# Mutations in a minibinder against a GCN5-related N-acetyltransferase

The target is a GCN5-related N-acetyltransferase from Haliscomenobacter.

Target sequence: MLQHLLTVETALITHRTVVRRFRENDGQNYFKLFQENLDQLESRYPPIVDQIPNQDNIEFFVRQKLAAWLTQTEYCLGVWDKESAVPIGLVRIADIDWSCSKGELYLFLDKTRHQKGIMTEVLQKVIHFVFHQLQLNKLVVRTESDNFAAQRLARKVGFLREGDIRAEYRRPSGEWVDLMIFGLLK

Starting binder sequence: MRPVGAVLFKDSKGNEYADILYEDGFVQGVKFEEFKKIVPKSKWGEIIIRKAKDQDEAIRNIVEIAER

Structure prediction before any mutation:
């Protein structure tokens, strides 16, 4: 079952990226990507991953994400630079409520790739995949109220602001942060 | 959506697969028997078909087909 899933591909080809499921041998390159972006990953709410993998558990992390495809509990897609084949990001569709056909979108892009339109390009393909291949009806993204870049990205790909939750997250600095919630319907 | 290319390969046990590239950039991997149903042999001349040694080479070939 898992071996069959590891062979059957799901991928999205964009202008500058290949967006696809993990393979067994992707762990070390993604560990390196996570290590190079720890500051972003540790301070960002909501976290892109429940726990940032370390050297000892990165291969288990990869296998967990692949297994989640089989159980339809999460769809984790890596983002690779098309030309160099270097991993540059991650997009997850998770916290899925199948009775409501709704999922939550989590994303991260390597800090050196920001503000070049890459994630816009990626999300346009991912949104199409989610609505047409996964048959979800709604995507939700949550971001900190002061994360203006994420808010602009959400609006650019068609999300609408649906609300705010006061003091939902506390930074390691002790500062309370409001969350902004965006939704996108099929 | 219309298939525009495919890359055929085998796993380590000899099972045959195809990665199908659609015109919108979506890539769907299937078993070879399913590929023949989706793209009948009468239509193989209408798309780009390549062979690869494994899944890694298959996705690289898909990228090359998509660039054409």
């Amino acid at each position: 079952m898992l071996q069959h899933l590891l062979t059957v591909e799901t991928a999205l080809i964009t202008h500058r990226t290949v967006v696809r499921r993990f393979r067994e041998n992707d762990g070390q390159n993604y560990f390196k990507l996570f290590q190079e972006n720890l500051d972003q990953l540790e301070s960002r709410y909501p976290p892109i991953v429940d726990q940032i993998p370390n050297q000892d558990n990165i291969e288990f992390f990869v296998r967990q994400k692949l297994a989640a495809w089989l159980t339809q509990t999460e769809y984790c897609l890596g983002v690779w630079d098309k030309e160099s084949a270097v991993p540059i990001g991650l997009v997850r569709i998770a916290d899925i409520d199948w009775s409501c056909s709704k999922g939550e979108l989590y994303l991260f892009l390597d800090k050196t790739r920001h503000q070049k339109g890459i994630m816009t390009e990626v999300l346009q393909k991912v949104i199409h995949f989610v609505f047409h291949q996964l048959q979800l009806n709604k995507l939700v993204v949550r971001t900190e109220s002061d994360n203006f870049a994420a808010q602009r990205l959400a609006r650019k790909v068609g999300f609408l602001r649906e609300g705010d939750i006061r003091a939902e997250y506390r930074r390691p600095s002790g500062e309370w942060v409001d969350l902004m919630i965006f939704g996108l319907l099929k | 959506m219309r298939p525009v290319g495919a890359v055929l390969f085998k796993d380590s046990k000899g099972n045959e697969y195809a990665d199908i590239l659609y015109e919108d950039g979506f890539v769907q991997g299937v078993k070879f028997e399913e590929f023949k149903k989706i793209v009948p042999k009468s239509k193989w001349g209408e798309i780009i078909i390549r062979k690869a040694k494994d899944q890694d080479e298959a996705i690289r070939n898909i990228v090359e087909i998509a660039e054409r």

All structures and binding outcomes here are computed predictions, and none has been measured experimentally.

## G25D

The first mutant places aspartate at G25, in the binder's third strand, where glycine makes only a backbone hydrogen bond with target I13. Predicted binding is greatly improved, and G25D becomes the baseline. D25 keeps the hydrogen bond, rests against target I13 and K125, and forms a salt bridge with the lysine. The gain may owe more to added packing and a less flexible strand than to the charge itself.

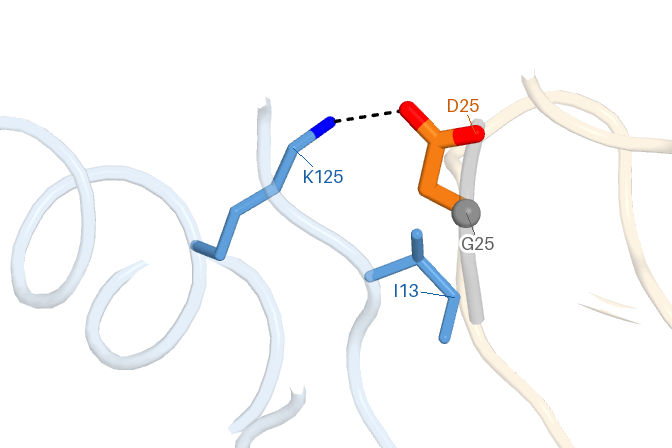
G25D beside target I13 and K125, with the old residue in gray, the new side chain in orange and target residues in blue. Throughout, dashed lines are the polar contacts of just the one model drawn; a bond that most other predictions lack is treated as absent in the text.

## Y17L

Y17, in the binder's second strand, lies against target V8 and is changed to leucine. The mutant is expected to be a far weaker binder and is set aside. It cannot be placed reliably on the target, so its contacts are unknown. Leucine may lack the reach and broad face of the aromatic ring.

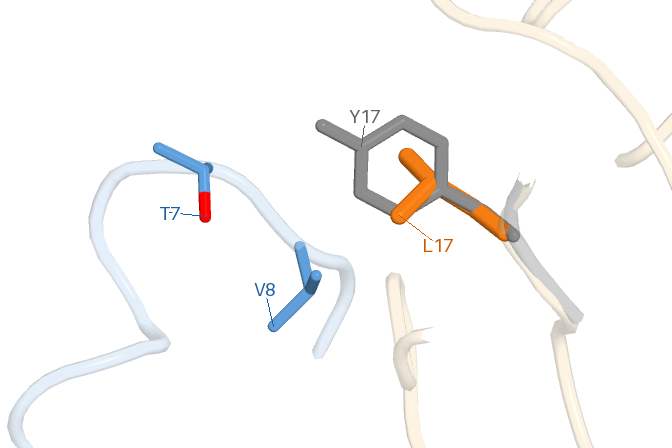
Y17L overlaid on the baseline pose, with target T7 and V8.

## K31Y

Tyrosine replaces K31, a third-strand residue with no consistent target contact in the baseline. Predicted binding is essentially unchanged, and lysine stays. The tyrosine also finds no lasting partner, which probably explains why the exchange matters so little.

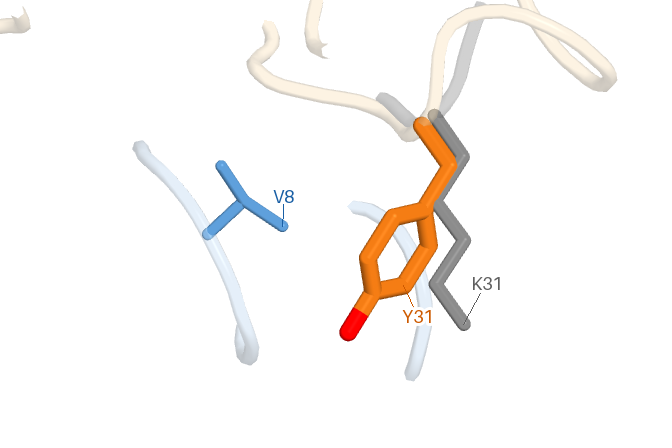
K31Y shown with target V8.

## V27Q + Q55K

Binder V27, in the third strand, shares a backbone hydrogen bond with target A11 and nestles against A11 and I13, while binder Q55, in the third helix, touches target R23. They become glutamine and lysine, respectively. The predicted effect is strongly negative, and neither is kept. No dependable binding geometry emerges. A polar amide may suit the nonpolar patch poorly, and lysine may repel the arginine, but the two effects cannot be separated.

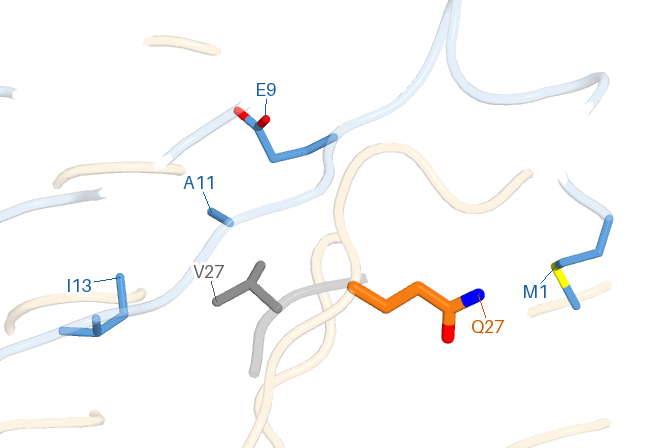
V27Q superimposed on the baseline pose, with target M1, E9, A11 and I13.

## Q55W + I62A

Both mutations fall in the binder's third helix: Q55, against target R23, becomes tryptophan, and I62, against target I13, becomes alanine. This mutant is superior by the score, and both mutations enter the baseline. W55 spreads across target V8, E9 and R23. A62 only grazes target I13, but binder V63 and A66 now meet that residue. The large ring plausibly buries more surface while the small alanine lets the helix resettle, although neither can be credited alone.

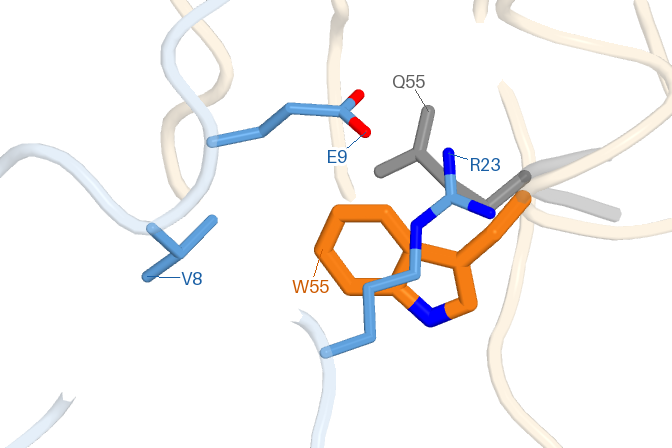
Q55W with target V8, E9 and R23.

## M1R

The binder's M1, a loop residue without a stable target contact, is changed to arginine. The mutation is predicted to diminish binding sharply and is dropped. The modelled complex is too uncertain to interpret, and the baseline contacts do not explain the loss.

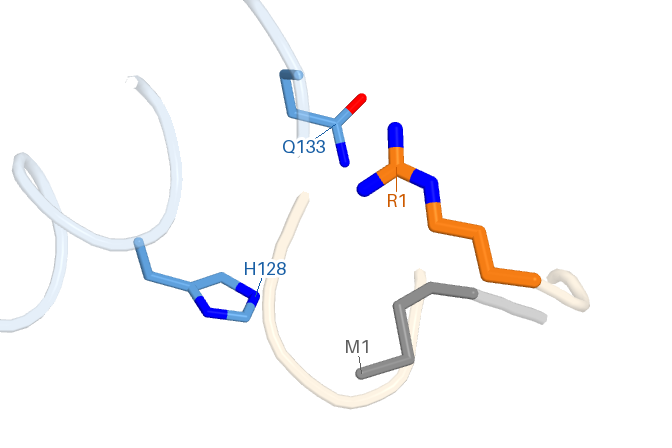
M1R overlaid on the baseline pose, with target H128 and Q133.

## K31Y in the Q55W + I62A background

Binder K31 still has no regular partner on the target when tyrosine is tried again. This time predicted binding is improved, and K31Y is carried forward. Y31 leans on target V8, which binder W55 also touches. Since the same mutation is neutral without Q55W + I62A, that pair probably creates a setting in which the ring can reach the valine.

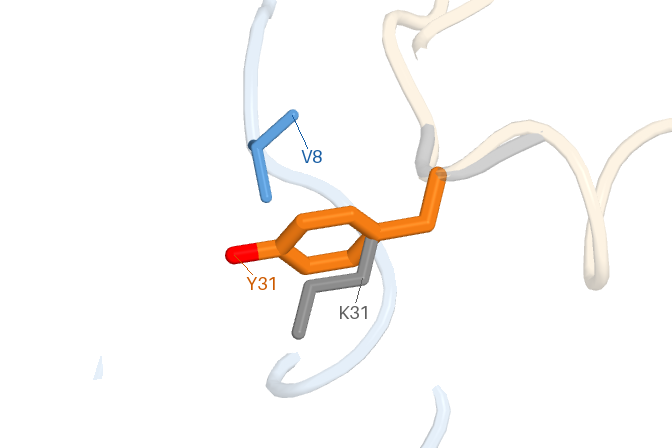
K31Y in this background, with target V8.

## D56Q

D56, in the binder's third helix, forms a salt bridge with target R23 and is replaced by neutral glutamine. The mutant is inferior by the score, so aspartate remains. Q56 holds no persistent contact. Binder W55 also trades target E9 for R20, and binder Y31 loses target V8. The salt bridge thus appears both to attract the target and to help position the nearby rings.

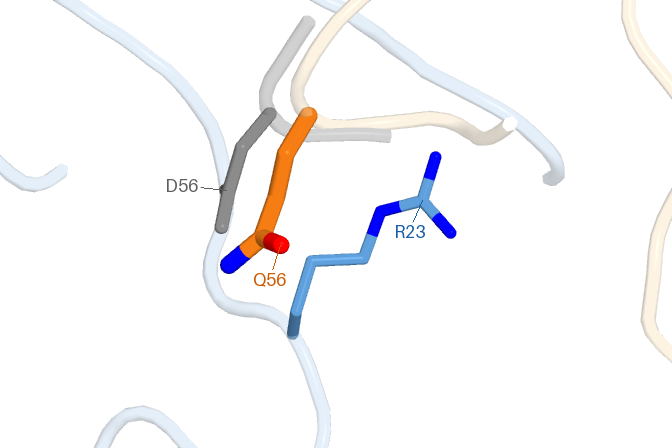
D56Q with target R23.

## D25G + A62I

This mutant restores two starting residues. Binder D25 pairs with the backbone of target I13, touches that residue and forms a salt bridge with target K125, whereas binder A62 only brushes I13. Predicted binding is greatly reduced, and the baseline stands. The mutant has no trustworthy placement. The loss agrees with the earlier benefit of G25D, though isoleucine might also crowd the helix against the target.

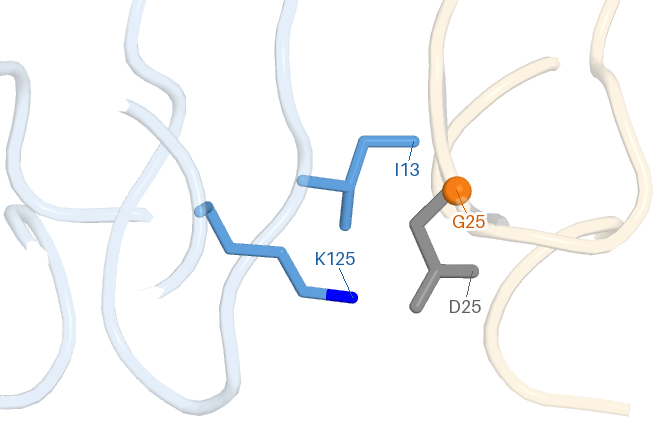
D25G superimposed on the baseline pose, with target I13 and K125.

## M1N

Asparagine now replaces binder M1, which has no firm contact with the target. The predicted effect is neutral, and methionine is retained. N1 makes only glancing contact with target Q133. Methionine therefore seems dispensable, and the M1R result may reflect something particular to arginine, such as its charge or length.

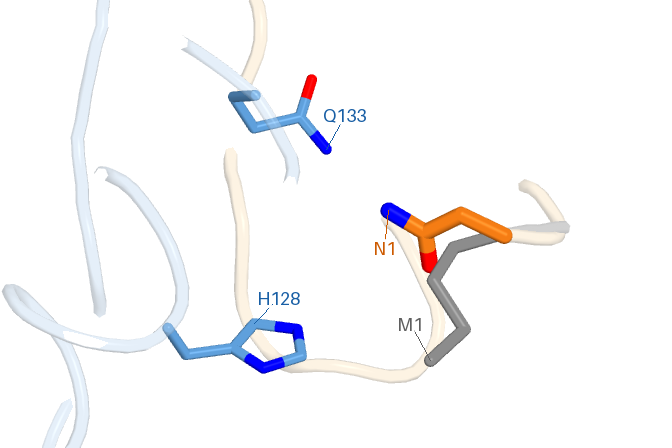
M1N with target H128 and Q133.

## I59K

I59, in the binder's third helix, sits against target V18 and is mutated to lysine. The result is expected to be a much weaker binder and is not adopted. K59 turns to target E9 and forms a salt bridge, while binder E67 comes close to the like charge of target E83. The new ion pair apparently cannot repay the lost hydrophobic contact, and repulsion between the glutamates may add to the cost.

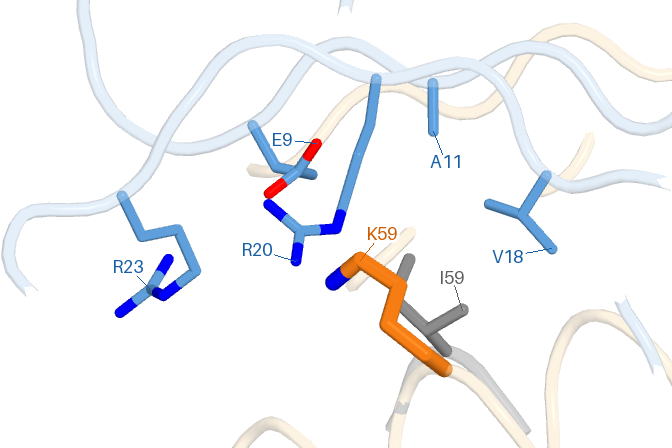
I59K among target E9, A11, V18, R20 and R23.

## D56L

Leucine takes the place of binder D56, the salt-bridge partner of target R23. This mutant is far inferior by the score, leaving the baseline as it is. L56 does not engage the target consistently. Binder W55 again shifts from target E9 to R20, and binder D19 now touches E9. As with glutamine, the missing charge is the likely cause, and a nonpolar side chain may be still less suited to these charged surroundings.

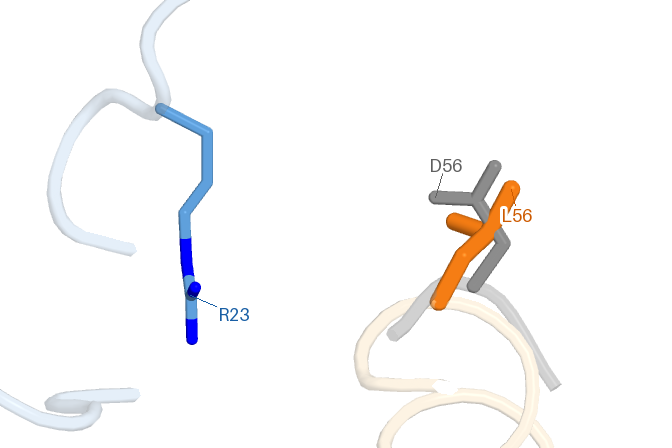
D56L with target R23.

## V27T + D56L

Here D56L, at the salt bridge to target R23, is combined with threonine at binder V27, which contacts target A11 and I13. The pair is predicted to diminish binding severely and is discarded. No well-defined complex is obtained. Threonine resembles valine in shape but brings a hydroxyl to a nonpolar patch. Because D56L alone causes a large predicted loss, the effect of V27T remains unknown.

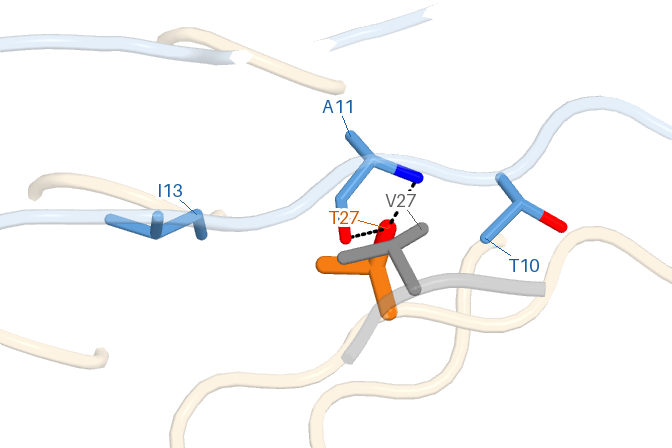
V27T with target T10, A11 and I13.

## Q28F + D56W

Binder Q28, in the third strand, lies against target T7 and hydrogen-bonds to it. It becomes phenylalanine, while binder D56, paired with target R23, becomes tryptophan. Predicted binding is much reduced, and both mutations are left behind. The binder's position on the target is uncertain. Neither ring can reproduce the polar interaction it replaces, but losing D56 may be explanation enough, so Q28F cannot be judged separately.

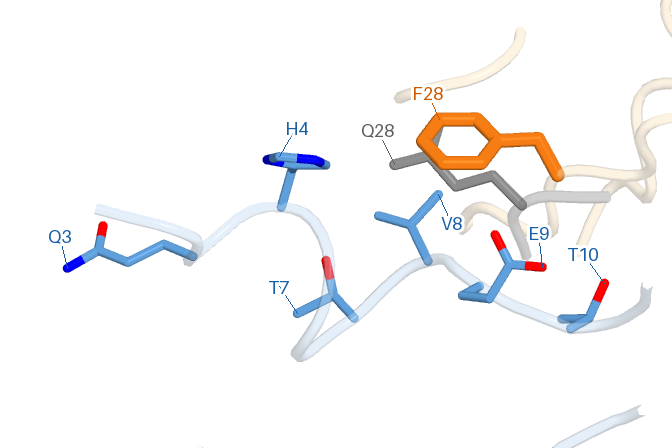
Q28F with target Q3, H4, T7, V8, E9 and T10.

## E34L

E34, in the binder's first helix, touches target L6 and is exchanged for leucine. The mutant is about level with the baseline by the score, and glutamate stays. L34 touches the same target residue, suggesting that this contact gains little from a more hydrophobic side chain.

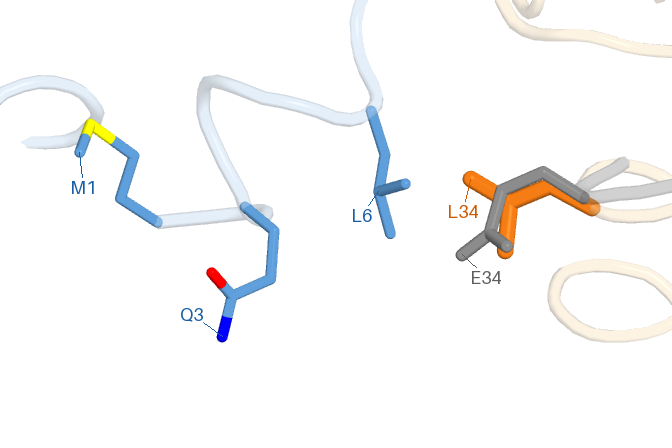
E34L with target M1, Q3 and L6.

## D25N

Binder D25, which contacts target I13 and forms a salt bridge with target K125, is changed to its neutral counterpart, asparagine. Predicted binding is about the same, and the baseline keeps aspartate. N25 preserves the backbone hydrogen bond and packing with I13 but loses K125. The salt bridge thus seems dispensable, and the advantage over glycine probably lies in what the two side chains share.

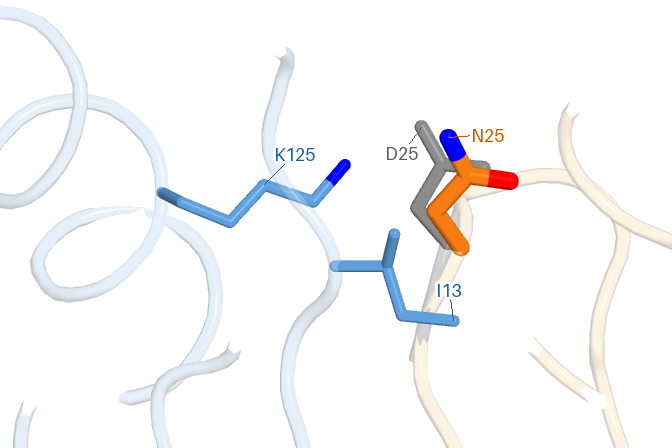
D25N with target I13 and K125.

## G25D + K31Y + Q55W + I62A

The best design in the series carries these four mutations. It is expected to be a far stronger binder than the starting design, and its interface is predicted with confidence.

Final binder sequence: MRPVGAVLFKDSKGNEYADILYEDDFVQGVYFEEFKKIVPKSKWGEIIIRKAKDWDEAIRNAVEIAER

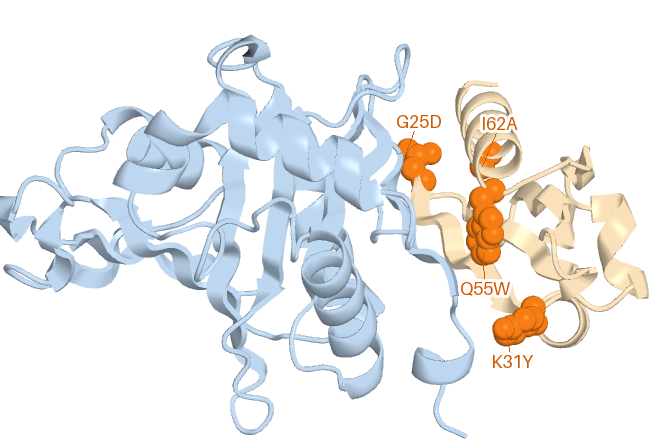
The whole final complex, with the target in pale blue, the binder in pale orange and side chains that differ from the start as orange spheres.

The predictions favor a binder whose third strand pairs with the target backbone, through position 25 to target I13, position 27 to A11, and position 29 to V8 and E9. Aspartate or asparagine is preferred over glycine at 25. Valine suits 27, although its alternatives appear only in double mutants. Binder F26 against target F129 and Q133, Q28 against T7, and E67 paired with K82 extend the modelled interface, but none is tested alone.

Around target V8, the predictions favor aromatic binder residues: tyrosine at 17, tryptophan at 55 together with alanine at 62, and, once that pair is present, tyrosine at 31. The third helix does best with a hydrophobic residue at 59 facing target V18 and aspartate at 56 facing target R23.

The changes to avoid are glycine at 25, leucine at 17, lysine at 59, an uncharged residue at 56 and, for unclear reasons, arginine at 1. Salt bridges are best judged by site: the one to target R23 appears important for predicted binding, the one to K125 optional, and the one to E9 a poor trade for hydrophobic packing.